# Antibody mutations at an acylphosphatase interface

The target is a eukaryotic acylphosphatase: MASKLISVNFEIYGKVQGVFFRKFTQEQATALGLRGWCMNSTEGTVKGTIQGERKNIDEMKNWLQYKGSPYSKIEKAVFSEEKEIDEFSFNNFFVKR

The starting Fv, numbered sequentially along each chain: VH: QVQLVQSGAEVKKPGSSVKVSCKASGGTSDYSSISWVRQAPGQGLEWMGWINPKEGDTNYAQKFQGRVIITADESSNTAYMELNSLKSEDTAVYYCAKAEFIFKGPGSPTLDPLEEIWGQGTMVTVSS VL: DIVLTQTPLSLPVSLGDQASISCRSSQSVVLYNGETHVHWYLQKPGQSPKLLIYKVSDRYSGVPDRFSGSGSGTDFTLKISRVEAEDLGVYFCSQLYYGLRTTFGAGTKLELK

Here is the predicted structure of the unmutated complex.
């Protein structure tokens, strides 16, 4: 049986805009085989969606919570309730404008 | 050969605004920054802020927050710095600087400078 | 903001001398990944600043090996092993920290005795 994919939304607080955070998020997610999107919010956060296999989702959540781009300062990461999905909703991981 | 060419010198009255342009001949990447740095006569360097030209993100030095607006027009490879409510102590040479960074990979995320080029500077004189 | 204190502010030398310039930050500038983005610039009279050393000790492209950088934590040093006429000018240290926020030291003028 094929493993279920996980979908989860995120919002990252801190010094996360103007530090290439979205681009680094795209590169990290892509390297982990994850799909989804991220964008800057008007409140100064970076938000988005990640989708993929459990192991890679957990690794990405850890990266979003404790690492980020080199010049970012993450203060808080908020994740939605995880949903099991049958297939990806996206073709890649992209920066949403 | 990449060059940054800035607009010409300006003389302004207190209370007015100035907008300096900075045109890059070589374009920008996802890991480009354009910074603005000023230097009052005989003084040191003072960072004002920067922009990611591809995404439009900006960060400003606290001293200039609310008075400076940095923008970029990707189609013309030109960045702009606008400084409002000018005072005599704003008399300075204003430099733009472009940095191109290398992404070193997601396993060891670093952002190292590959190239850094400075414009020729723009003298802005504020006098009554 | 992080304050960078350069010493000395003026450094008179003879050609061929060794030169040493200090830059001290008001707090640690080490990022979470262990990197320190302290840079050194030379500004020659009538010119824009030019990058010499980045990340404490890495020489920028085209910079002669008589220039070396060192340091950690809050204390950083630029050394010139044999000063040449083309090395005269004002040296600035800078730092990039979280938020890509940047500050410069006040500068050190390297000049002939």
């Amino acid at each position: 049986m094929a493993s279920k994919l996980i979908s989860v939304n995120f919002e990252i607080y801190g010094k996360v805009q103007g530090v290439f955070f979205r681009k680094f998020t795209q590169e990290q997610a892509t390297a982990l085989g994850l799909r989804g999107w991220c964008m800057n919010s008007t409140e100064g956060t970076v938000k988005g969606t990640i989708q993929g296999e459990r192991k890679n989702i957990d690794e990405m959540k850890n990266w979003l919570q404790y690492k980020g781009s080199p010049y970012s300062k993450i203060e808080k990461a908020v994740f939605s309730e995880e949903k099991e999905i049958d297939e990806f909703s996206f073709n890649n991981f992209f920066v949403k404008r | 050969q990449v060059q940054l060419v800035q607009s010409g010198a300006e003389v302004k009255k207190p209370g007015s605004s100035v907008k300096v342009s900075c045109k890059a001949s070589g374009g920008t990447s996802d890991y480009s920054s354009i910074s603005w740095v000023r230097q009052a006569p005989g003084q040191g360097l003072e960072w004002m802020g920067w922009i990611n030209p591809k995404e439009g993100d900006t960060n400003y030095a606290q001293k200039f927050q609310g008075r400076v607006i940095i923008t970029a027009d990707e189609s013309s490879n030109t960045a702009y710095m606008e400084l409002n409510s000018l005072k005599s102590e704003d008399t300075a040479v204003y430099y733009c600087a472009k940095a191109e960074f290398i992404f070193k990979g997601p396993g060891s995320p670093t952002l190292d400078p590959l190239e850094e080029i400075w414009g020729q500077g723009t003298m802005v004189t504020v006098s009554s | 903001d992080i304050v960078l204190t350069q010493t000395p502010l003026s450094l008179p030398v003879s050609l061929g001398d060794q030169a040493s310039i200090s830059c001290r930050s008001s707090q640690s500038v080490v990022l979470y990944n262990g990197e320190t983005h302290v840079h050194w610039y030379l500004q020659k009279p009538g010119q824009s600043p030019k990058l010499l050393i980045y990340k404490v000790s890495d020489r920028y492209s085209g910079v002669p090996d008589r220039f070396s950088g060192s340091g950690s934590g809050t204390d950083f040093t630029l050394k010139i092993s044999r000063v040449e006429a083309e090395d005269l000018g004002v040296y600035f240290c800078s730092q990039l920290y979280y938020g890509l926020r940047t500050t410069f030291g006040a500068g050190t003028k390297l000049e002939l005795k």

All structures and outcomes described here come from computed predictions, not from measurements.

1. The first candidate carries VH Y31K/E116T. In CDR-H1, Y31 rests against target F20, K23 and F24, while E116 in CDR-H3 has no stable contact. Predicted binding is reduced, and the starting design remains the parent sequence. Neither new residue engages the target, the pose shifts, and VH D30 loses its salt bridge to target K23. Either mutation could be responsible.

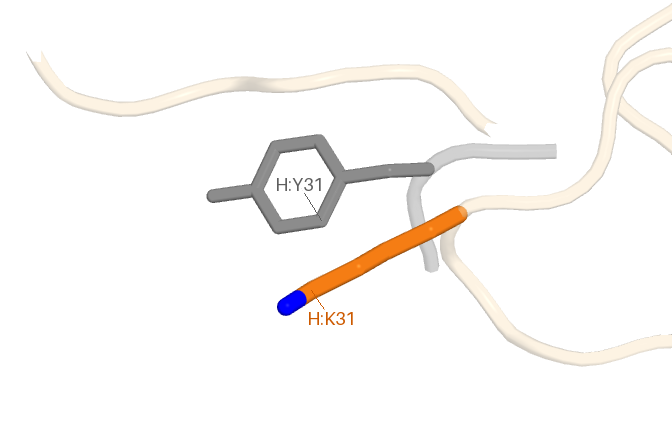
VH Y31K, with the old binder overlaid on the new pose, the old side chain gray and the new orange; target residues, blue elsewhere, are too distant to draw. Only one of the repeated predictions is pictured each time, with dashes for its possible hydrogen bonds; a bond that most other predictions lack is treated as absent in the text.

2. VH P109S replaces a CDR-H3 proline that lies against target F24. Predicted binding is unchanged, so the mutation is not kept. Serine only grazes target F24, G68 and P70, suggesting that the proline's packing is dispensable here.

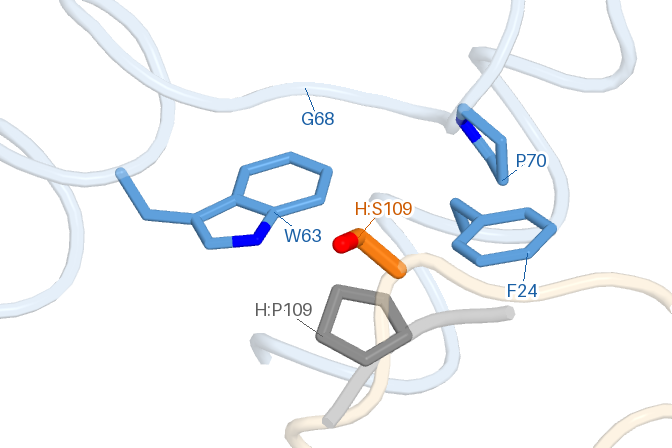
VH P109S with target F24, W63, G68 and P70.

3. VH N52E/VL Y97N alters residues that lightly touch target F20 and Y71, respectively. The pair leaves predicted binding unchanged. VH E52 now leans on F20, while VL N97 stays peripheral. An aromatic ring offers glutamate no complementary charge, which may limit the value of that contact.

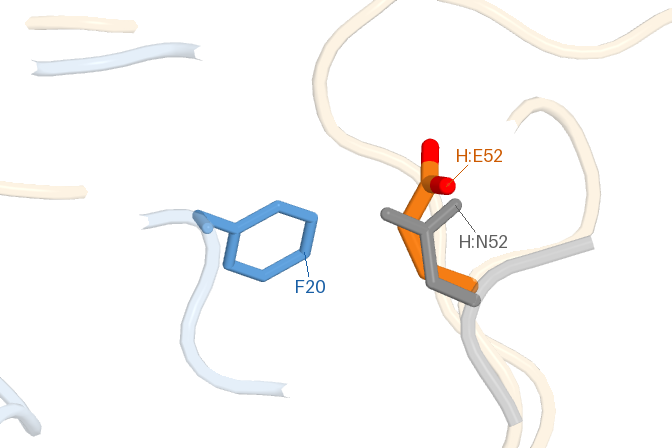
VH N52E with target F20.

4. VL Y97F removes the hydroxyl from a CDR-L3 residue at the edge of target Y71. Predicted binding stays about the same. Phenylalanine is equally marginal, and VH N59 loses its hydrogen bond to target G18. VL position 97 appears to contribute little.

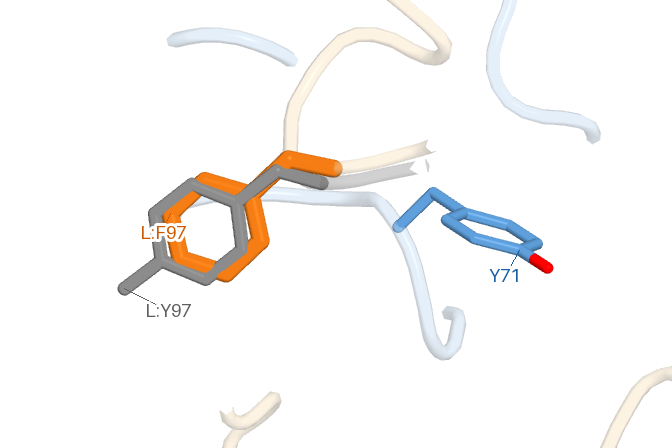
VL Y97F with target Y71.

5. VH N59D/F103Y changes an asparagine bonded to the target G18 backbone and a phenylalanine lying against target F24 and E27. Predicted binding is unchanged. VH D59 makes no lasting contact, whereas VH Y103 keeps the ring's partners. The hydrogen bond seems expendable, and the added hydroxyl tolerated.

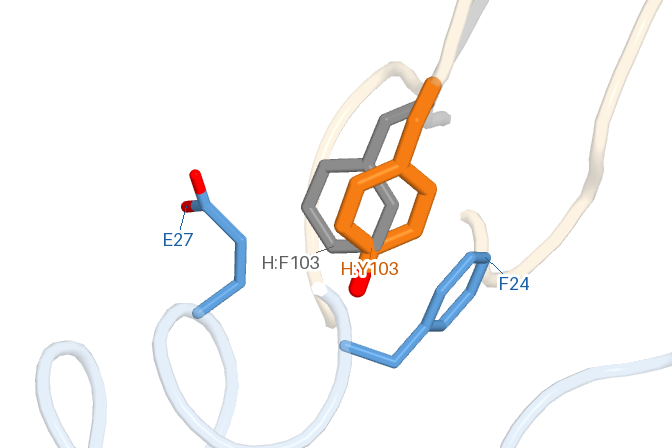
VH F103Y with target F24 and E27.

6. In VH W50F/T110Y, the original tryptophan covers target G18 and F20, and the threonine brushes target F24 and P70. Predicted binding is much weaker. No reliable pose emerges, so new contacts cannot be assigned. A smaller ring in CDR-H2 or crowding in CDR-H3 could be the cause.

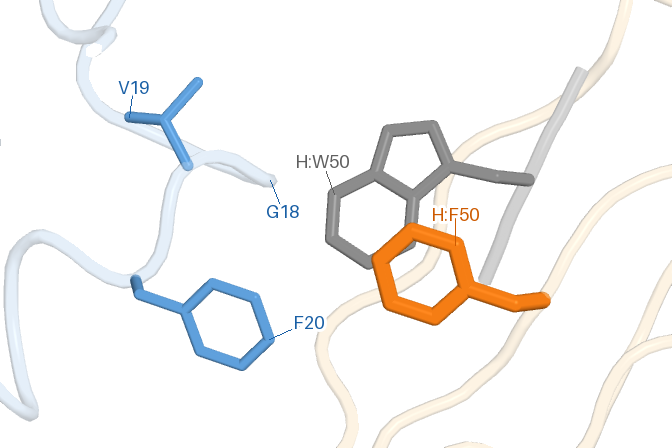
VH W50F with target G18, V19 and F20.

7. VH F101Y adds a hydroxyl to a CDR-H3 ring with no persistent target contact. Predicted binding holds level. Tyrosine just reaches target F20, probably too lightly to matter.

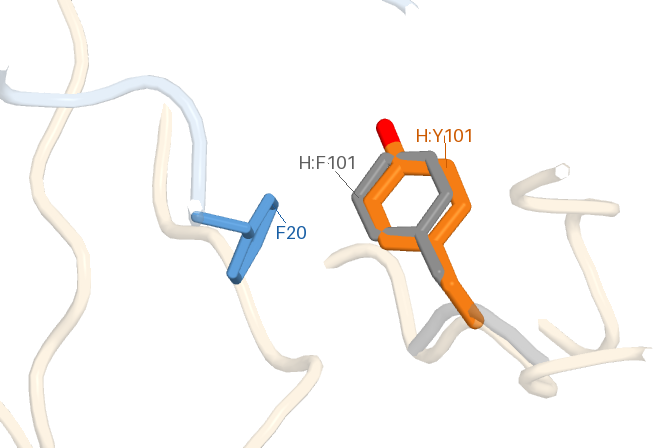
VH F101Y with target F20.

8. VH D57A/VL L100G trims two side chains. The aspartate forms a salt bridge with target R22 and hydrogen bonds to target N40 and the G18 backbone; the leucine contacts target F20 and Y71. Predicted binding is improved, and this candidate becomes the parent sequence. Alanine gives up those polar links, but VL G100 gains a backbone-to-backbone hydrogen bond with Y71, and VH W50 bonds to the G18 backbone. Glycine may let CDR-L3 fit the target loop more closely, although this pair alone cannot assign the credit.

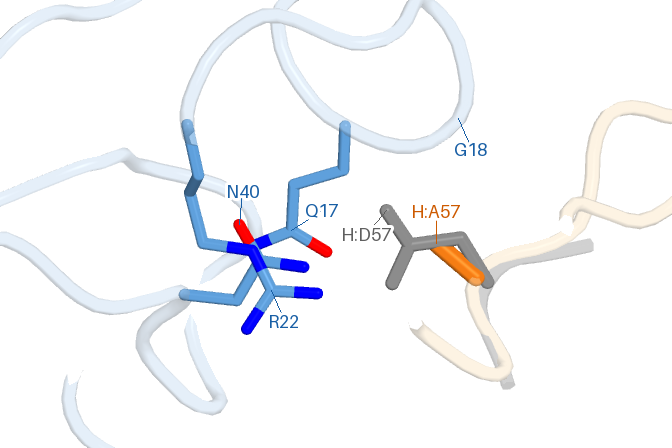
VH D57A with target Q17, G18, R22 and N40.

9. VH D30M/P109S replaces the aspartate paired with target K23 and the proline against target F24. The result is weaker predicted binding. Methionine only skims target F20 and K23, while serine retains the F24 contact. Because VH P109S alone is neutral in candidate 2, the lost salt bridge is the likelier cause.

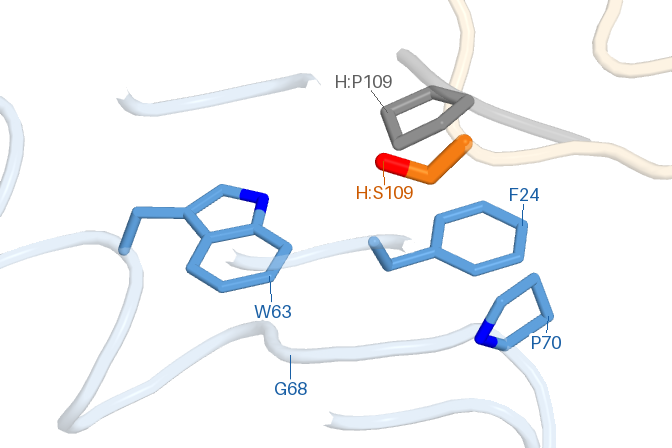
VH P109S with target F24, W63, G68 and P70.

10. VH A57D/P109S restores aspartate where alanine grazes target G18 and N40, and again replaces the proline on target F24. Predicted binding is unchanged, and the parent sequence stands. Aspartate recovers its links to target R22 and N40, while serine merely brushes target P70. Unless the effects cancel, alanine and aspartate serve about equally at VH position 57.

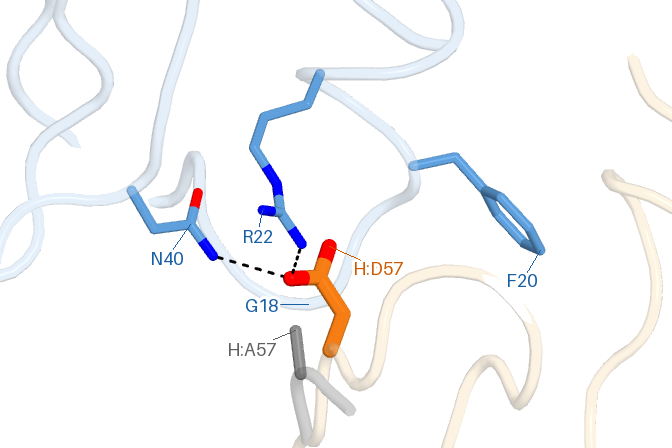
VH A57D with target G18, F20, R22 and N40.

11. VH S32Y/VL G99N enlarges a serine at the fringe of target F20 and a glycine whose backbone bonds to that of target Y71. Predicted binding is reduced. Both contacts persist, so they do not explain the loss. One possibility is that CDR-L3 benefits from glycine's conformational freedom.

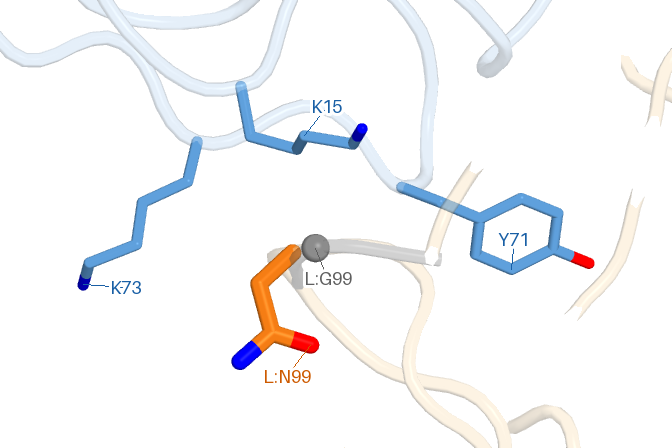
VL G99N with target K15, Y71 and K73.

12. VL G100L returns leucine in place of the glycine bonded to the target Y71 backbone. This single reversion weakens predicted binding. Leucine again meets target F20 and Y71, but the backbone bond disappears, as do the contacts of VH W50 with target F20 and the G18 backbone. This isolates a benefit of glycine, probably because backbone fit outweighs extra hydrophobic surface here.

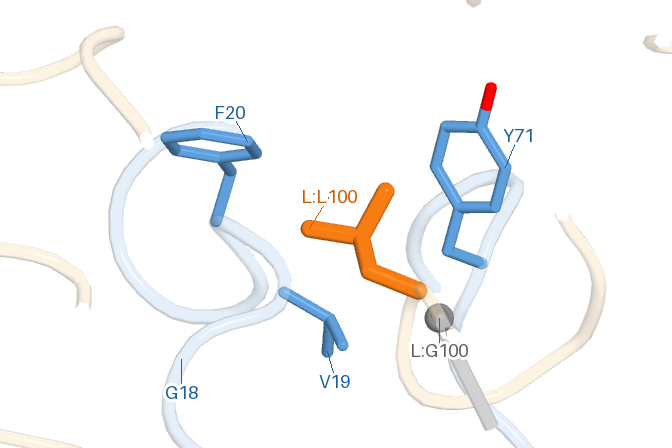
VL G100L with target G18, V19, F20 and Y71.

13. VH L111F/VL L31T replaces two leucines, the first against target F20 and F24, the second against target Y71. Predicted binding is weaker. VH F111 keeps its partners and adds Y71, whereas VL T31 leaves Y71 and only brushes target P70. Lost CDR-L1 packing or excess CDR-H3 bulk may be responsible.

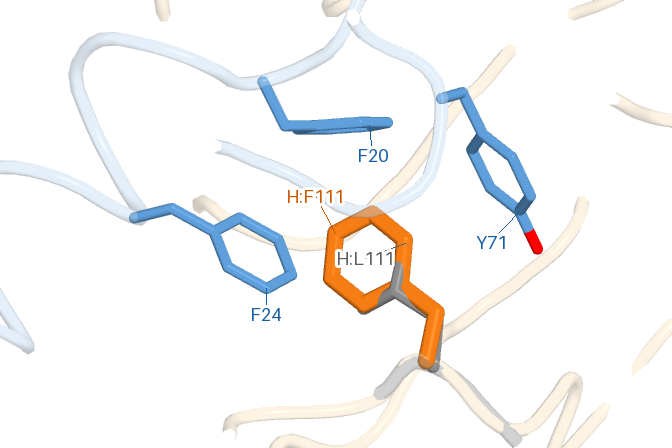
VH L111F with target F20, F24 and Y71.

14. VH Y31L/A57L introduces two leucines. In the parent sequence, the tyrosine contacts target K23 and F24 and hydrogen-bonds to target E27, while the alanine lightly touches target G18 and N40. Predicted binding is sharply reduced. The complex has no dependable pose, leaving the cause unresolved, though leucine may fit poorly beside the G18 loop.

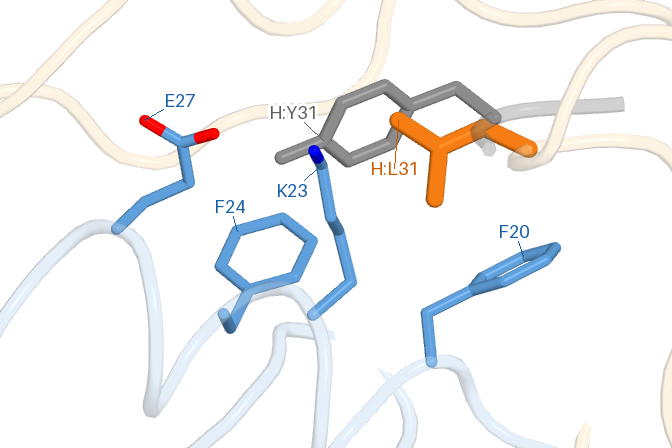
VH Y31L with target F20, K23, F24 and E27.

15. VL L31Q/G99Q changes the leucine resting on target Y71 and a glycine bonded to its backbone. The candidate shows reduced predicted binding. Both interactions survive, and VL Q99 adds contact with target K15, so the contacts offer no clear explanation. Candidates 11 and 13 also hint that the original residues are preferable, but neither position is tested alone.

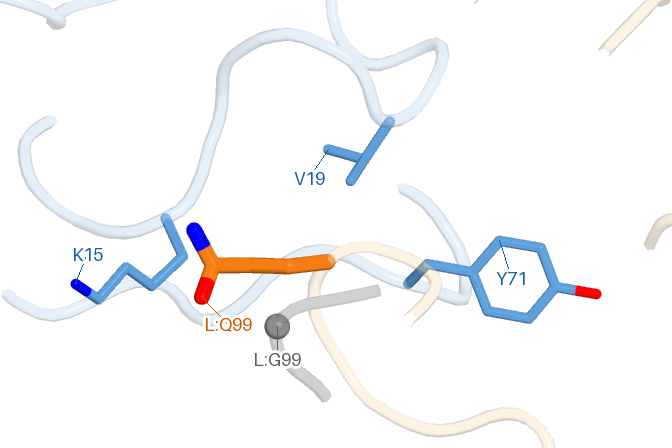
VL G99Q with target K15, V19 and Y71.

16. VH Y31K, now alone, replaces the tyrosine that contacts target K23 and F24 and bonds to target E27. Predicted binding is stronger, making this the new parent sequence. Lysine only grazes target F20, K23 and E27, but VH N52 and E55 gain hydrogen bonds to the target G18 backbone. The benefit may therefore be indirect, through a resettling of CDR-H2. The contrast with candidate 1 could reflect either the absence of VH E116T or the presence of VH D57A/VL L100G.

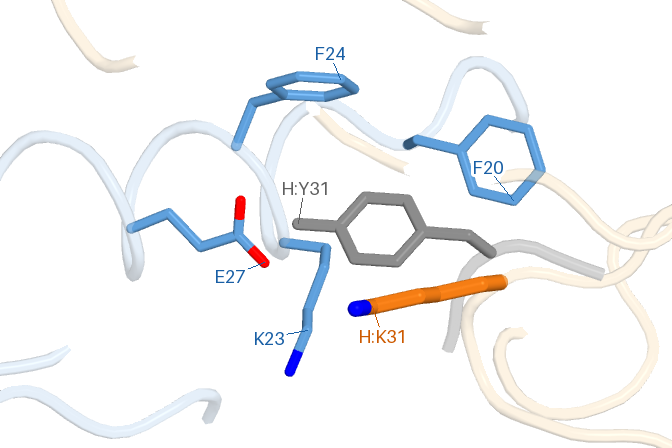
VH Y31K with target F20, K23, F24 and E27.

17. VH N59Y/VL L96V alters an asparagine bonded to the backbone of target Q17 and G18 and a leucine against target Y71. Predicted binding is far weaker, and no trustworthy pose is found. Tyrosine may crowd the target loop, or valine may leave Y71 less enclosed. The tolerance of VH N59D in candidate 5 argues against lost hydrogen bonding as the sole cause.

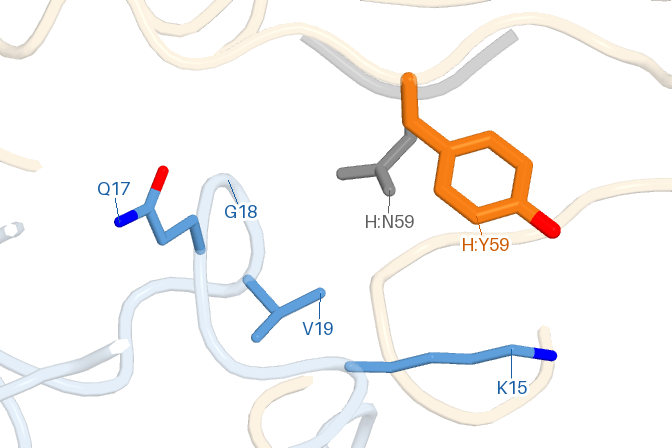
VH N59Y, overlaid on the parent's pose, with target K15, Q17, G18 and V19.

The best design is candidate 16, carrying VH Y31K/D57A and VL L100G: VH: QVQLVQSGAEVKKPGSSVKVSCKASGGTSDKSSISWVRQAPGQGLEWMGWINPKEGATNYAQKFQGRVIITADESSNTAYMELNSLKSEDTAVYYCAKAEFIFKGPGSPTLDPLEEIWGQGTMVTVSS VL: DIVLTQTPLSLPVSLGDQASISCRSSQSVVLYNGETHVHWYLQKPGQSPKLLIYKVSDRYSGVPDRFSGSGSGTDFTLKISRVEAEDLGVYFCSQLYYGGRTTFGAGTKLELK

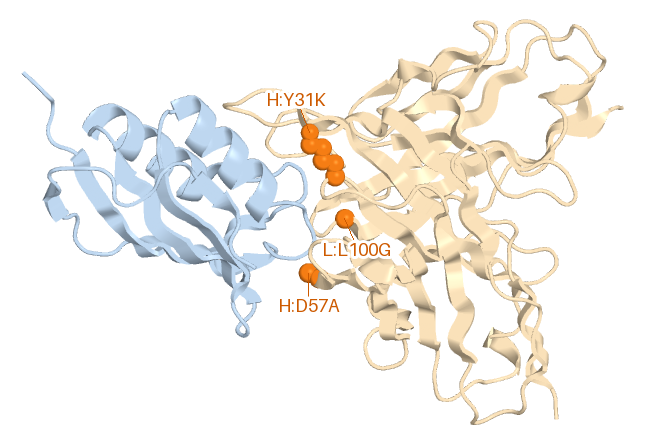
The final complex, with the target pale blue, the binder pale orange and side chains that differ from the start as orange spheres.

Its predicted binding is much stronger than that of the starting design, although the modelled interface is only moderately confident.

The predictions favor enclosing target Y71 with nonpolar and aromatic side chains: VL L31, H37, L96 and Y98, together with VH W50 and L111. Backbone access matters too. Glycine at VL 100 has direct support, and glycine at VL 99 weaker support. Target F20 and F24 are met by hydrophobic CDR-H3 residues, notably VH F101, F103 and L111.

At the polar margins, the predictions favor an acidic VH D30 opposite target K23. VH E55 pairs with target R22, and VH W50, N52 and N59 supply hydrogen bonds to the G18 backbone. VH 57 accepts alanine or aspartate, while VH 31 prefers lysine to tyrosine in the final background.

The predictions disfavor leucine at VL 100. On the less certain evidence of paired mutations, they also discourage removing the VH D30 charge, shrinking VH W50 or VL L96, making VL L31 polar, and adding bulk at VL 99 or VH 57, 59, 110 and 111.